# Nanobody substitutions against a bAvd-like domain-containing protein

Our target is a bAvd-like domain-containing protein from the unclassified Parcubacteria group.

Target sequence: MNDFDIPIFKKIYDLYKSFYVLRKNFPKDDKYILGEKCESLILEVLTCVFEASQKPKPQRLVYLEGASVKINLLRFHFRLAKDVRALSEKNYLNLQENLDEIGRMLGGWIRMTKS

Starting nanobody, numbered sequentially along the chain: QVQLQESGGGLVQAGGSLRLSCAASGGIDGLGMVAWFRQAPGKAREFAAGIELNFGDTDYEDSVKGRFTISRDNAKNTMYLQMNSLKPEDTAVYYCAAAKYDSAANIKNPSDYQYWGKGTQVTVSS

Folding the sequences together gives this model.
């Protein structure tokens, strides 16, 4: 997916692009298990946010909370990737900063959807 | 720091129209919602209209619904309030407000907004 008008889509897309490049440098054993899982979770976040954007406001919350769960799973898996040295400390911190920004946007959206 | 500047207020006869503008500048990254609040003399500041900036969802106070339209110009970082079918009860100072996603929760709650304009007077004569 390219260029989104919606800011959170762009942030998730940029996260995916960044990880796509980094995954290519994973050790072979990690690339097709841990690397693939991380990439799958990023795409699942994008799917959840896209589905929320297609629903009337009363039906959005389940998708937004689903995206929130997957963001937390990504934090865990990025931490694991750093701990097993598939990600450098620098790349790990950069990915976590990007996740934090997406998480803040998502948290704001959830709160506004509930109000 | 985010700076908001309102314009477009004035005197109008009942049944008339006005368009308010709110120009945003400064550190506007991370804004999650913007709104118009209004305050009549001797009354509390109340929500009039607001917009969530990620998907553009709008909300309105019941007494203005169908008469007021909030919109934005993405290229100019400007929010507008088109006010039609104005009534004497709409007489108030109108304030533009903005909040970052970190504190955004209730679009109608003035306590959720960190940045405020100076206000513009709208007076509707009968």
């Amino acid at each position: 997916m390219n260029d989104f008008d919606i800011p959170i889509f762009k942030k998730i897309y940029d996260l995916y692009k960044s990880f796509y490049v980094l995954r290519k440098n994973f050790p072979k054993d990690d690339k097709y298990i841990l690397g693939e899982k991380c990439e799958s979770l990023i795409l699942e976040v994008l799917t959840c946010v896209f589905e929320a954007s297609q629903k009337p406001k009363p039906q959005r919350l389940v998708y937004l909370e689903g995206a929130s769960v997957k963001i937390n799973l990504l934090r865990f898996h990025f931490r694991l990737a750093k701990d097993v040295r598939a990600l450098s400390e620098k790349n790990y911190l950069n990915l976590q900063e990007n996740l934090d920004e997406i998480g803040r946007m998502l948290g704001g959206w959830i709160r506004m959807t509930k109000s | 720091q985010v700076q908001l500047q309102e314009s477009g207020g004035g005197l109008v006869q009942a049944g008339g129209s006005l368009r308010l503008s709110c120009a945003a500048s400064g550190g506007i990254d991370g804004l999650g919602m913007v709104a118009w609040f209004r305050q009549a003399p001797g009354k509390a500041r109340e929500f009039a209209a607001g917009i969530e900036l990620n998907f553009g969802d709008t909300d309105y106070e019941d007494s203005v619904k169908g008469r007021f339209t909030i919109s934005r110009d993405n290229a100019k970082n400007t929010m507008y309030l088109q006010m039609n079918s104005l009534k004497p009860e709409d007489t108030a100072v109108y304030y533009c407000a903005a909040a970052k996603y970190d504190s955004a929760a209730n679009i109608k709650n003035p306590s959720d907004y960190q940045y405020w304009g100076k206000g513009t007077q709208v007076t509707v004569s009968s």

Every structure here is computed, and each substitution's effect is inferred from a modelled interface rather than measured.

## Tyr101→Arg/Ala104→Trp

The Tyr101→Arg/Ala104→Trp variant is predicted to bind less tightly than the running best, for now our starting design. Both positions lie in CDR3. Tyr101 rests against the target's Met105 and Met112, Ala104 also meets Met112, and both hydrogen-bond through the backbone to the target's Arg111. The variant has no reliable docked arrangement. Positive charge near Arg111 could be responsible, as could tryptophan's bulk, and we keep neither.

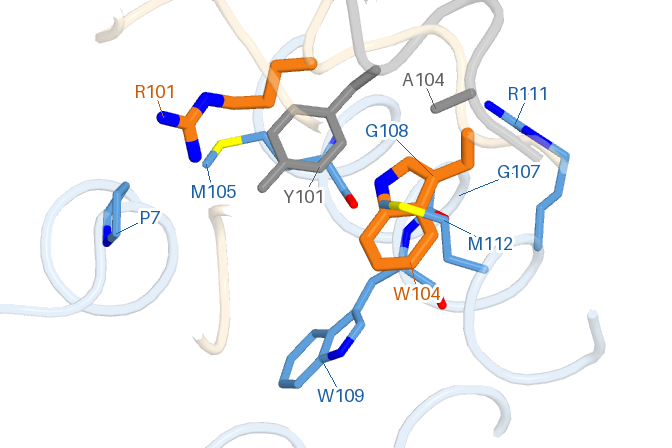
Tyr101→Arg/Ala104→Trp overlaid on the earlier pose, with old side chains gray, new ones orange, and target residues, including Met105, Arg111 and Met112, blue. In every panel, a dashed line is a polar contact in that particular model; some don't hold up in repeat predictions, and the text doesn't count them.

## Tyr101→His/Ser103→Val

The Tyr101→His/Ser103→Val variant loses predicted affinity. Histidine offers the target's methionines a smaller, more polar ring, while valine replaces a CDR3 serine that only grazes the target's Arg111. Again, the binder cannot be placed confidently. Losing Tyr101 is the common thread, though it never changes alone. We stay with the starting design.

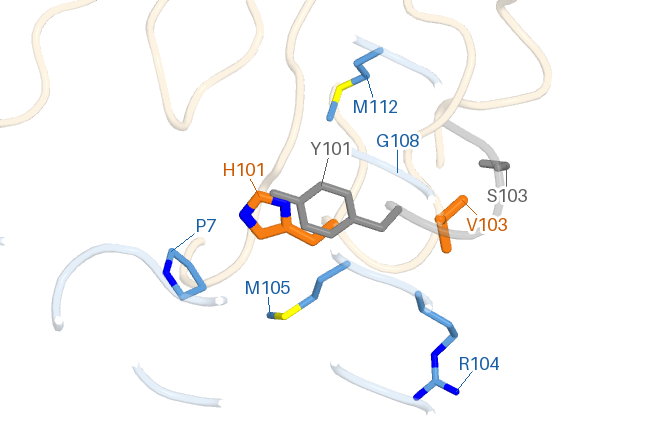
Tyr101→His/Ser103→Val near the target's Arg104, Met105 and Met112.

## Glu52→Phe/Asn106→Ser

With Glu52→Phe/Asn106→Ser, we get a weaker predicted binder than the running best. Glu52, in CDR2, lies against the target's Met112, and Asn106, in CDR3, against its Ser115. A ring might seem a natural partner for methionine, yet no dependable pose emerges. We cannot tell which substitution is responsible, and both are dropped.

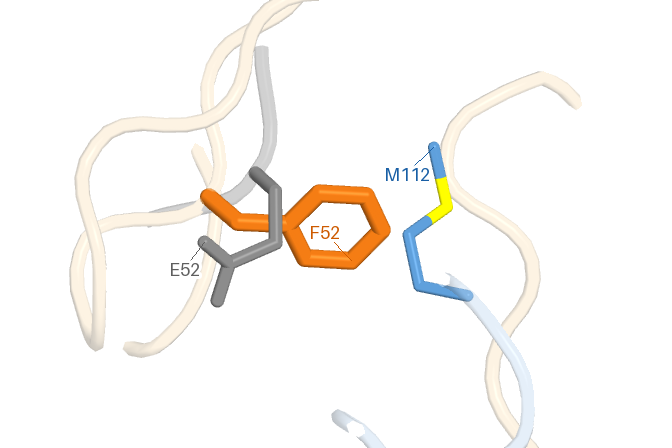
Glu52→Phe beside the target's Met112.

## Gly32→Ala/Asn54→Phe

For Gly32→Ala/Asn54→Phe, the predicted effect on binding is favorable. In CDR1, Gly32 hardly reaches the target's Met112, whereas alanine's methyl group settles against it. In CDR2, Asn54 contacts the target's Ile6 and Ile8 and hydrogen-bonds to the Ile8 backbone. Phenylalanine gives up that bond but keeps both neighbors and reaches Val49 and Trp109. The binder's Phe55 also picks up the target's Leu64.

Covering more hydrophobic surface plausibly outweighs the lost bond, although the credit belongs to the pair. This becomes the running best.

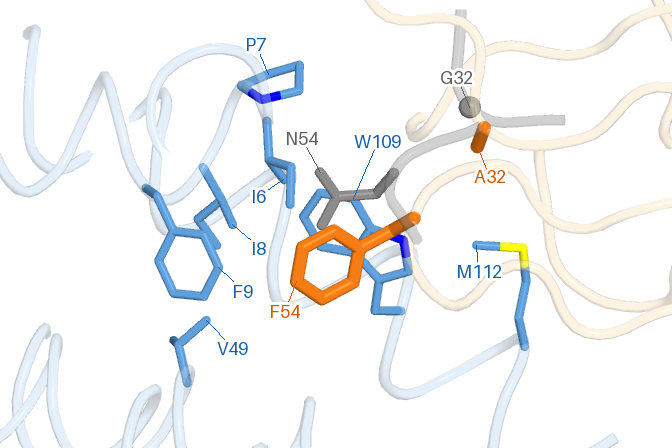
Gly32→Ala/Asn54→Phe with the target's Ile6, Ile8, Val49, Trp109 and Met112.

## Phe55→Ala

The Phe55→Ala variant is predicted to bind more tightly than the running best. This CDR2 ring sits against the target's Ala52, Ser53, Arg60, Leu64 and Trp109, while alanine merely brushes Ser53, Arg60 and Trp109. The binder also loses a hydrogen bond from Glu52 to the target's Trp109, and Phe54's contact with the target's Ile6.

So the contacts do not explain the gain. Perhaps two adjacent rings crowd the loop. We carry Ala55 forward.

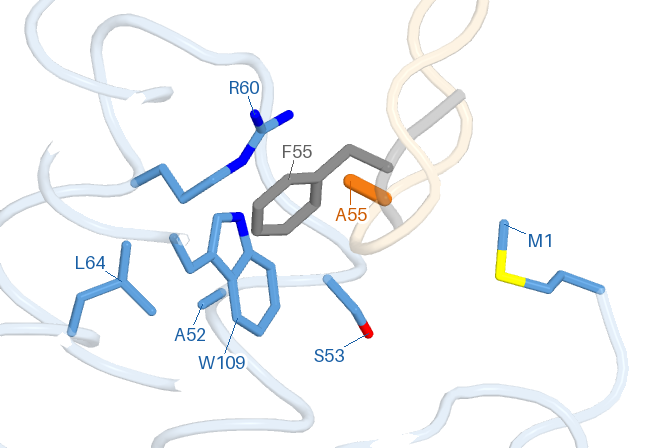
Phe55→Ala facing the target's Ser53, Arg60, Leu64 and Trp109.

## Gly30→Ser/Ser111→Lys

The Gly30→Ser/Ser111→Lys variant roughly keeps its predicted affinity. Neither binder position, 30 in CDR1 or 111 in CDR3, touches the target consistently before or after. The added hydroxyl and charge presumably find no partner, and the running best stands.

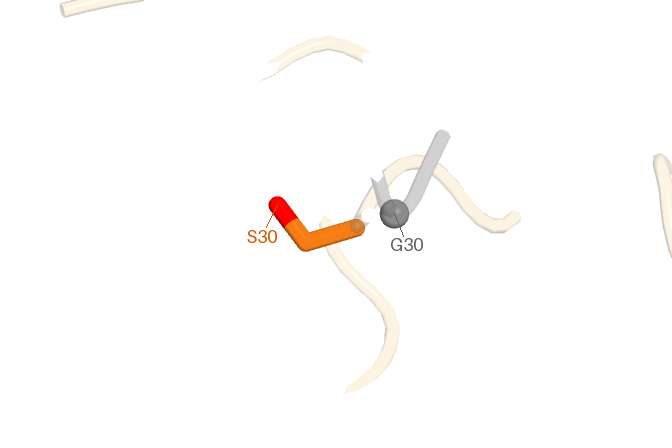
Gly30→Ser, with no target residue near enough to draw.

## Met33→Ala/Ala105→Gly

Met33→Ala/Ala105→Gly gives us a binder comparable in predicted strength to the running best. Alanine at CDR1 position 33 still reaches the target's Met112, and glycine at CDR3 position 105 retains the backbone hydrogen bond to its Ser115. Meanwhile, the binder's Phe54 trades the target's Ile8 for Gly108, and the binder's Ile107 meets Met112. The interface seems to absorb both trims by rearranging. Neither is adopted here.

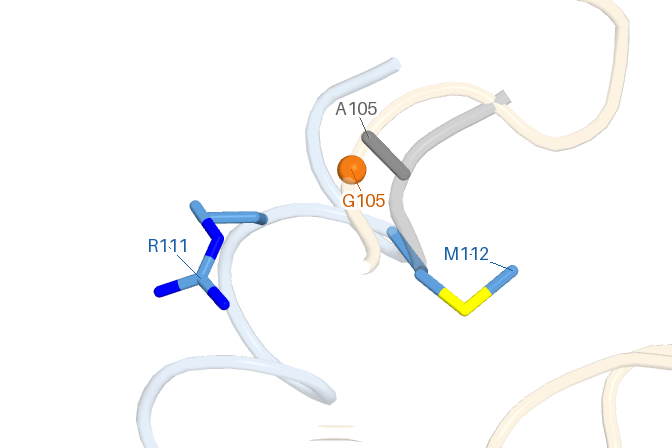
Ala105→Gly near the target's Arg111 and Met112.

## Phe54→Ile/Ala105→Phe

The computed effect of Phe54→Ile/Ala105→Phe is strongly unfavorable. Phe54 has been covering the target's Ile8, Trp109 and Met112, and Ala105 bonding through its backbone to Ser115. Now there is no trustworthy pose. Isoleucine is hydrophobic, but its branched shape may fit poorly, and a ring at 105 may crowd CDR3. We discard both.

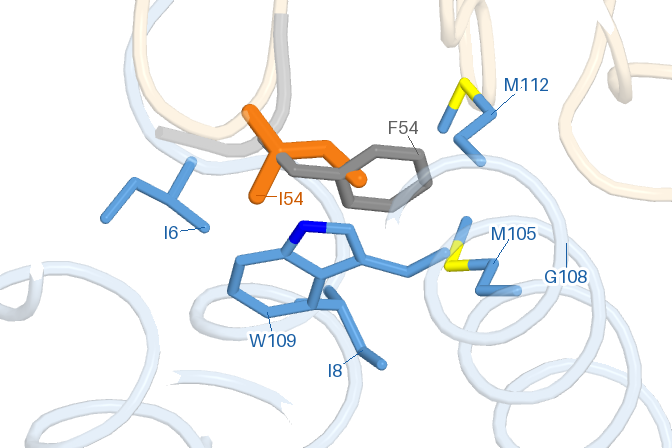
Phe54→Ile among the target's Ile8, Trp109 and Met112.

## Asp57→Tyr

The Asp57→Tyr variant is expected to bind less tightly than the running best. Asp57, in CDR2, forms a salt bridge with the target's Arg60, which tyrosine only skims. The binder's Glu52 takes up a bridge to Arg60, but Phe54 slips off the target's Ile8. Because this substitution comes alone, it is good evidence that the acid at 57 matters, and we keep it.

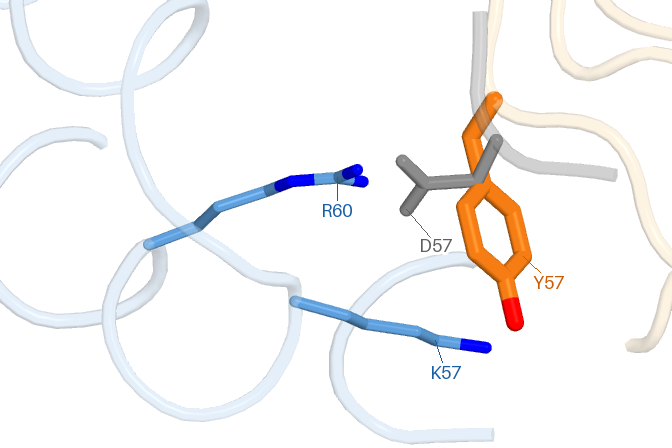
Asp57→Tyr beside the target's Lys57 and Arg60.

## Glu52→Asp/Ala105→Gly

The Glu52→Asp/Ala105→Gly variant gains predicted affinity. Asp52 retains glutamate's contact with the target's Met112 and adds a salt bridge to Arg60. Gly105 loses the backbone bond to the target's Ser115 and only lightly touches that region, while the binder's Asn106 comes to rest on Ser115.

The shorter acid may place its charge better. Gly105 brought no gain alongside Ala33, which hints at Asp52 without isolating it. Both enter the running best.

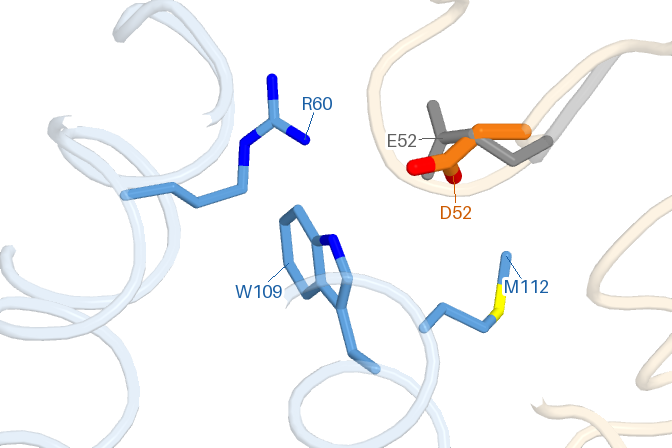
Glu52→Asp with the target's Arg60, Trp109 and Met112.

## Asn106→Asp/Ser111→Lys

With Asn106→Asp/Ser111→Lys, predicted binding is on a par with the running best. Asp106, similar in shape to asparagine, stays against the target's Ser115 and adds a backbone hydrogen bond to it. The binder's Lys111 again has no lasting partner. An extra bond evidently need not bring a gain, and we keep neither substitution.

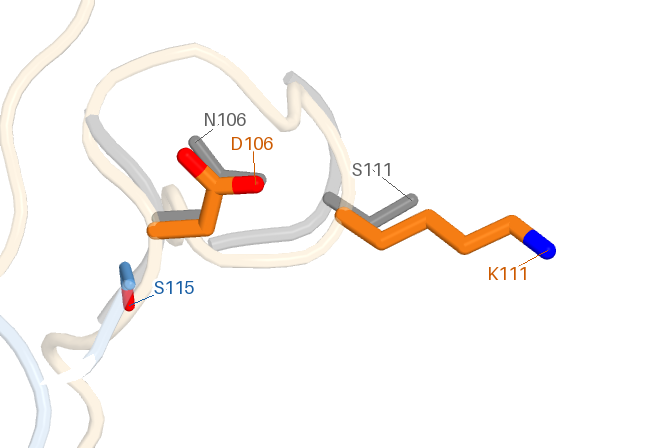
Asn106→Asp/Ser111→Lys with the target's Ser115.

## Ala99→Val/Ser103→Asn

For Ala99→Val/Ser103→Asn, the modelled effect on binding is unfavorable. CDR3 position 99 makes no stable target contact with either side chain, and Asn103 grazes the target's Arg111 just as serine does. The contacts leave this loss unexplained, though larger side chains might disturb the loop's shape. The running best holds.

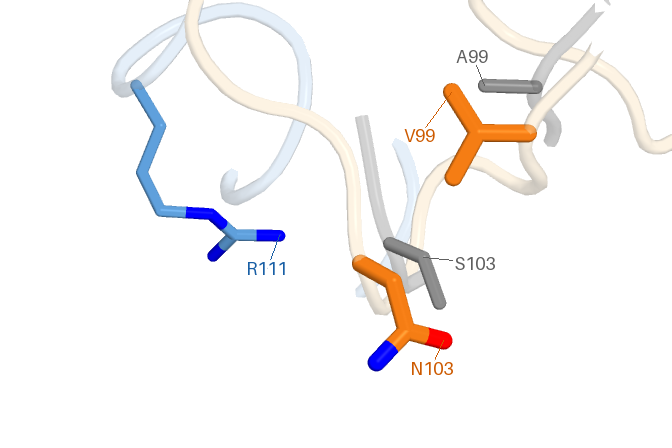
Ala99→Val/Ser103→Asn with the target's Arg111.

## Ala55→Leu/Asp102→Tyr

The Ala55→Leu/Asp102→Tyr variant is predicted to bind far less tightly than the running best. Ala55 sits lightly by the target's Ser53, Arg60 and Trp109. Asp102, in CDR3, makes a salt bridge with the target's Arg104 and a backbone hydrogen bond to Arg111. After the change, no convincing pose remains. Earlier designs dock with a bulky Phe55, so losing the acid is the likelier cause, although leucine may contribute. Both are set aside.

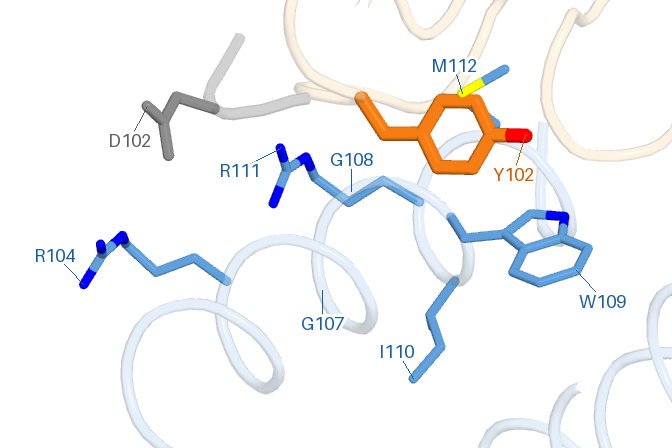
Asp102→Tyr overlaid on the earlier pose, near the target's Arg104 and Arg111.

## Phe54→Ile/Asn106→Phe

The Phe54→Ile/Asn106→Phe variant loses a great deal of predicted affinity. It removes the ring covering the target's Ile8, Trp109 and Met112, adds one where Asn106 meets Ser115, and cannot be docked confidently. Two large losses now share Ile54. Since the starting design docks with Asn54, isoleucine's shape may matter beyond the missing ring. But both variants also put phenylalanine near Ser115, an equally possible cause. We retain the running best.

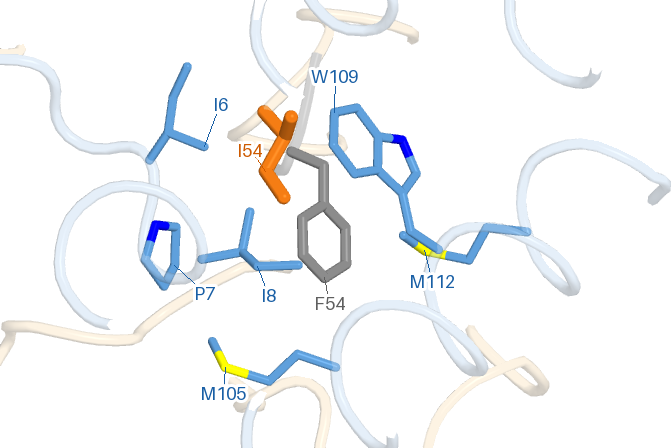
Phe54→Ile near the target's Ile6, Ile8, Trp109 and Met112.

## Lys100→Ser

Lys100→Ser yields a binder of about the same predicted strength as the running best. Although it neighbors Tyr101 in CDR3, position 100 has no persistent target contact as either residue. Its charge appears dispensable, and we leave the lysine in place.

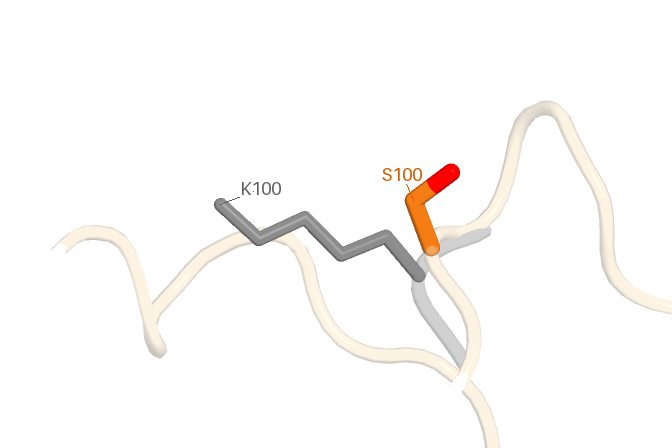
Lys100→Ser, with no target residue within drawing range.

## What this target wants from a binder

Our best design overall carries Gly32→Ala/Glu52→Asp/Asn54→Phe/Phe55→Ala/Ala105→Gly. It is predicted to bind far better than the starting design, with moderate confidence in the interface.

Final sequence: QVQLQESGGGLVQAGGSLRLSCAASGGIDGLAMVAWFRQAPGKAREFAAGIDLFAGDTDYEDSVKGRFTISRDNAKNTMYLQMNSLKPEDTAVYYCAAAKYDSAGNIKNPSDYQYWGKGTQVTVSS

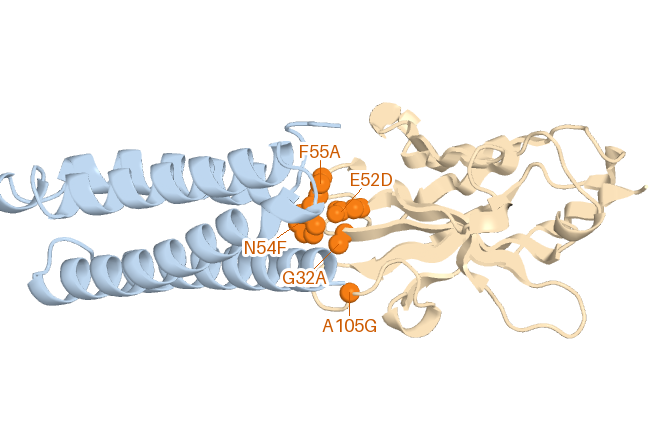
The final complex, with the target pale blue, the binder pale orange, and side chains that differ from the start as orange spheres.

The predictions favor hydrophobic cover for a largely helical surface, with acids facing its arginines. In CDR2, that means Phe54 over the target's Ile8, Trp109 and Met112, a small alanine beside it at 55, and Asp52 and Asp57 paired with the target's Arg60. In CDR1, Met33 contacts the target's Met112, though alanine there is tolerated alongside Gly105.

In CDR3, they favor keeping Tyr101, which ends up against the target's Arg104 and Met105 and hydrogen-bonded to its Glu101, and Asp102, which pairs with Arg104. Both join Ala104 in backbone bonds to the target's Arg111. Small residues suit binder positions 104 and 105, and asparagine or aspartate suits 106. Binder positions 30, 100 and 111 look permissive.

The predictions argue against replacing Asp57 with tyrosine or restoring Phe55 beside Phe54. More tentatively, because these changes come in pairs, they disfavor losing Tyr101 or Asp102, isoleucine at 54, larger residues at 99 and 103, and aromatic rings at 52 or 104 through 106.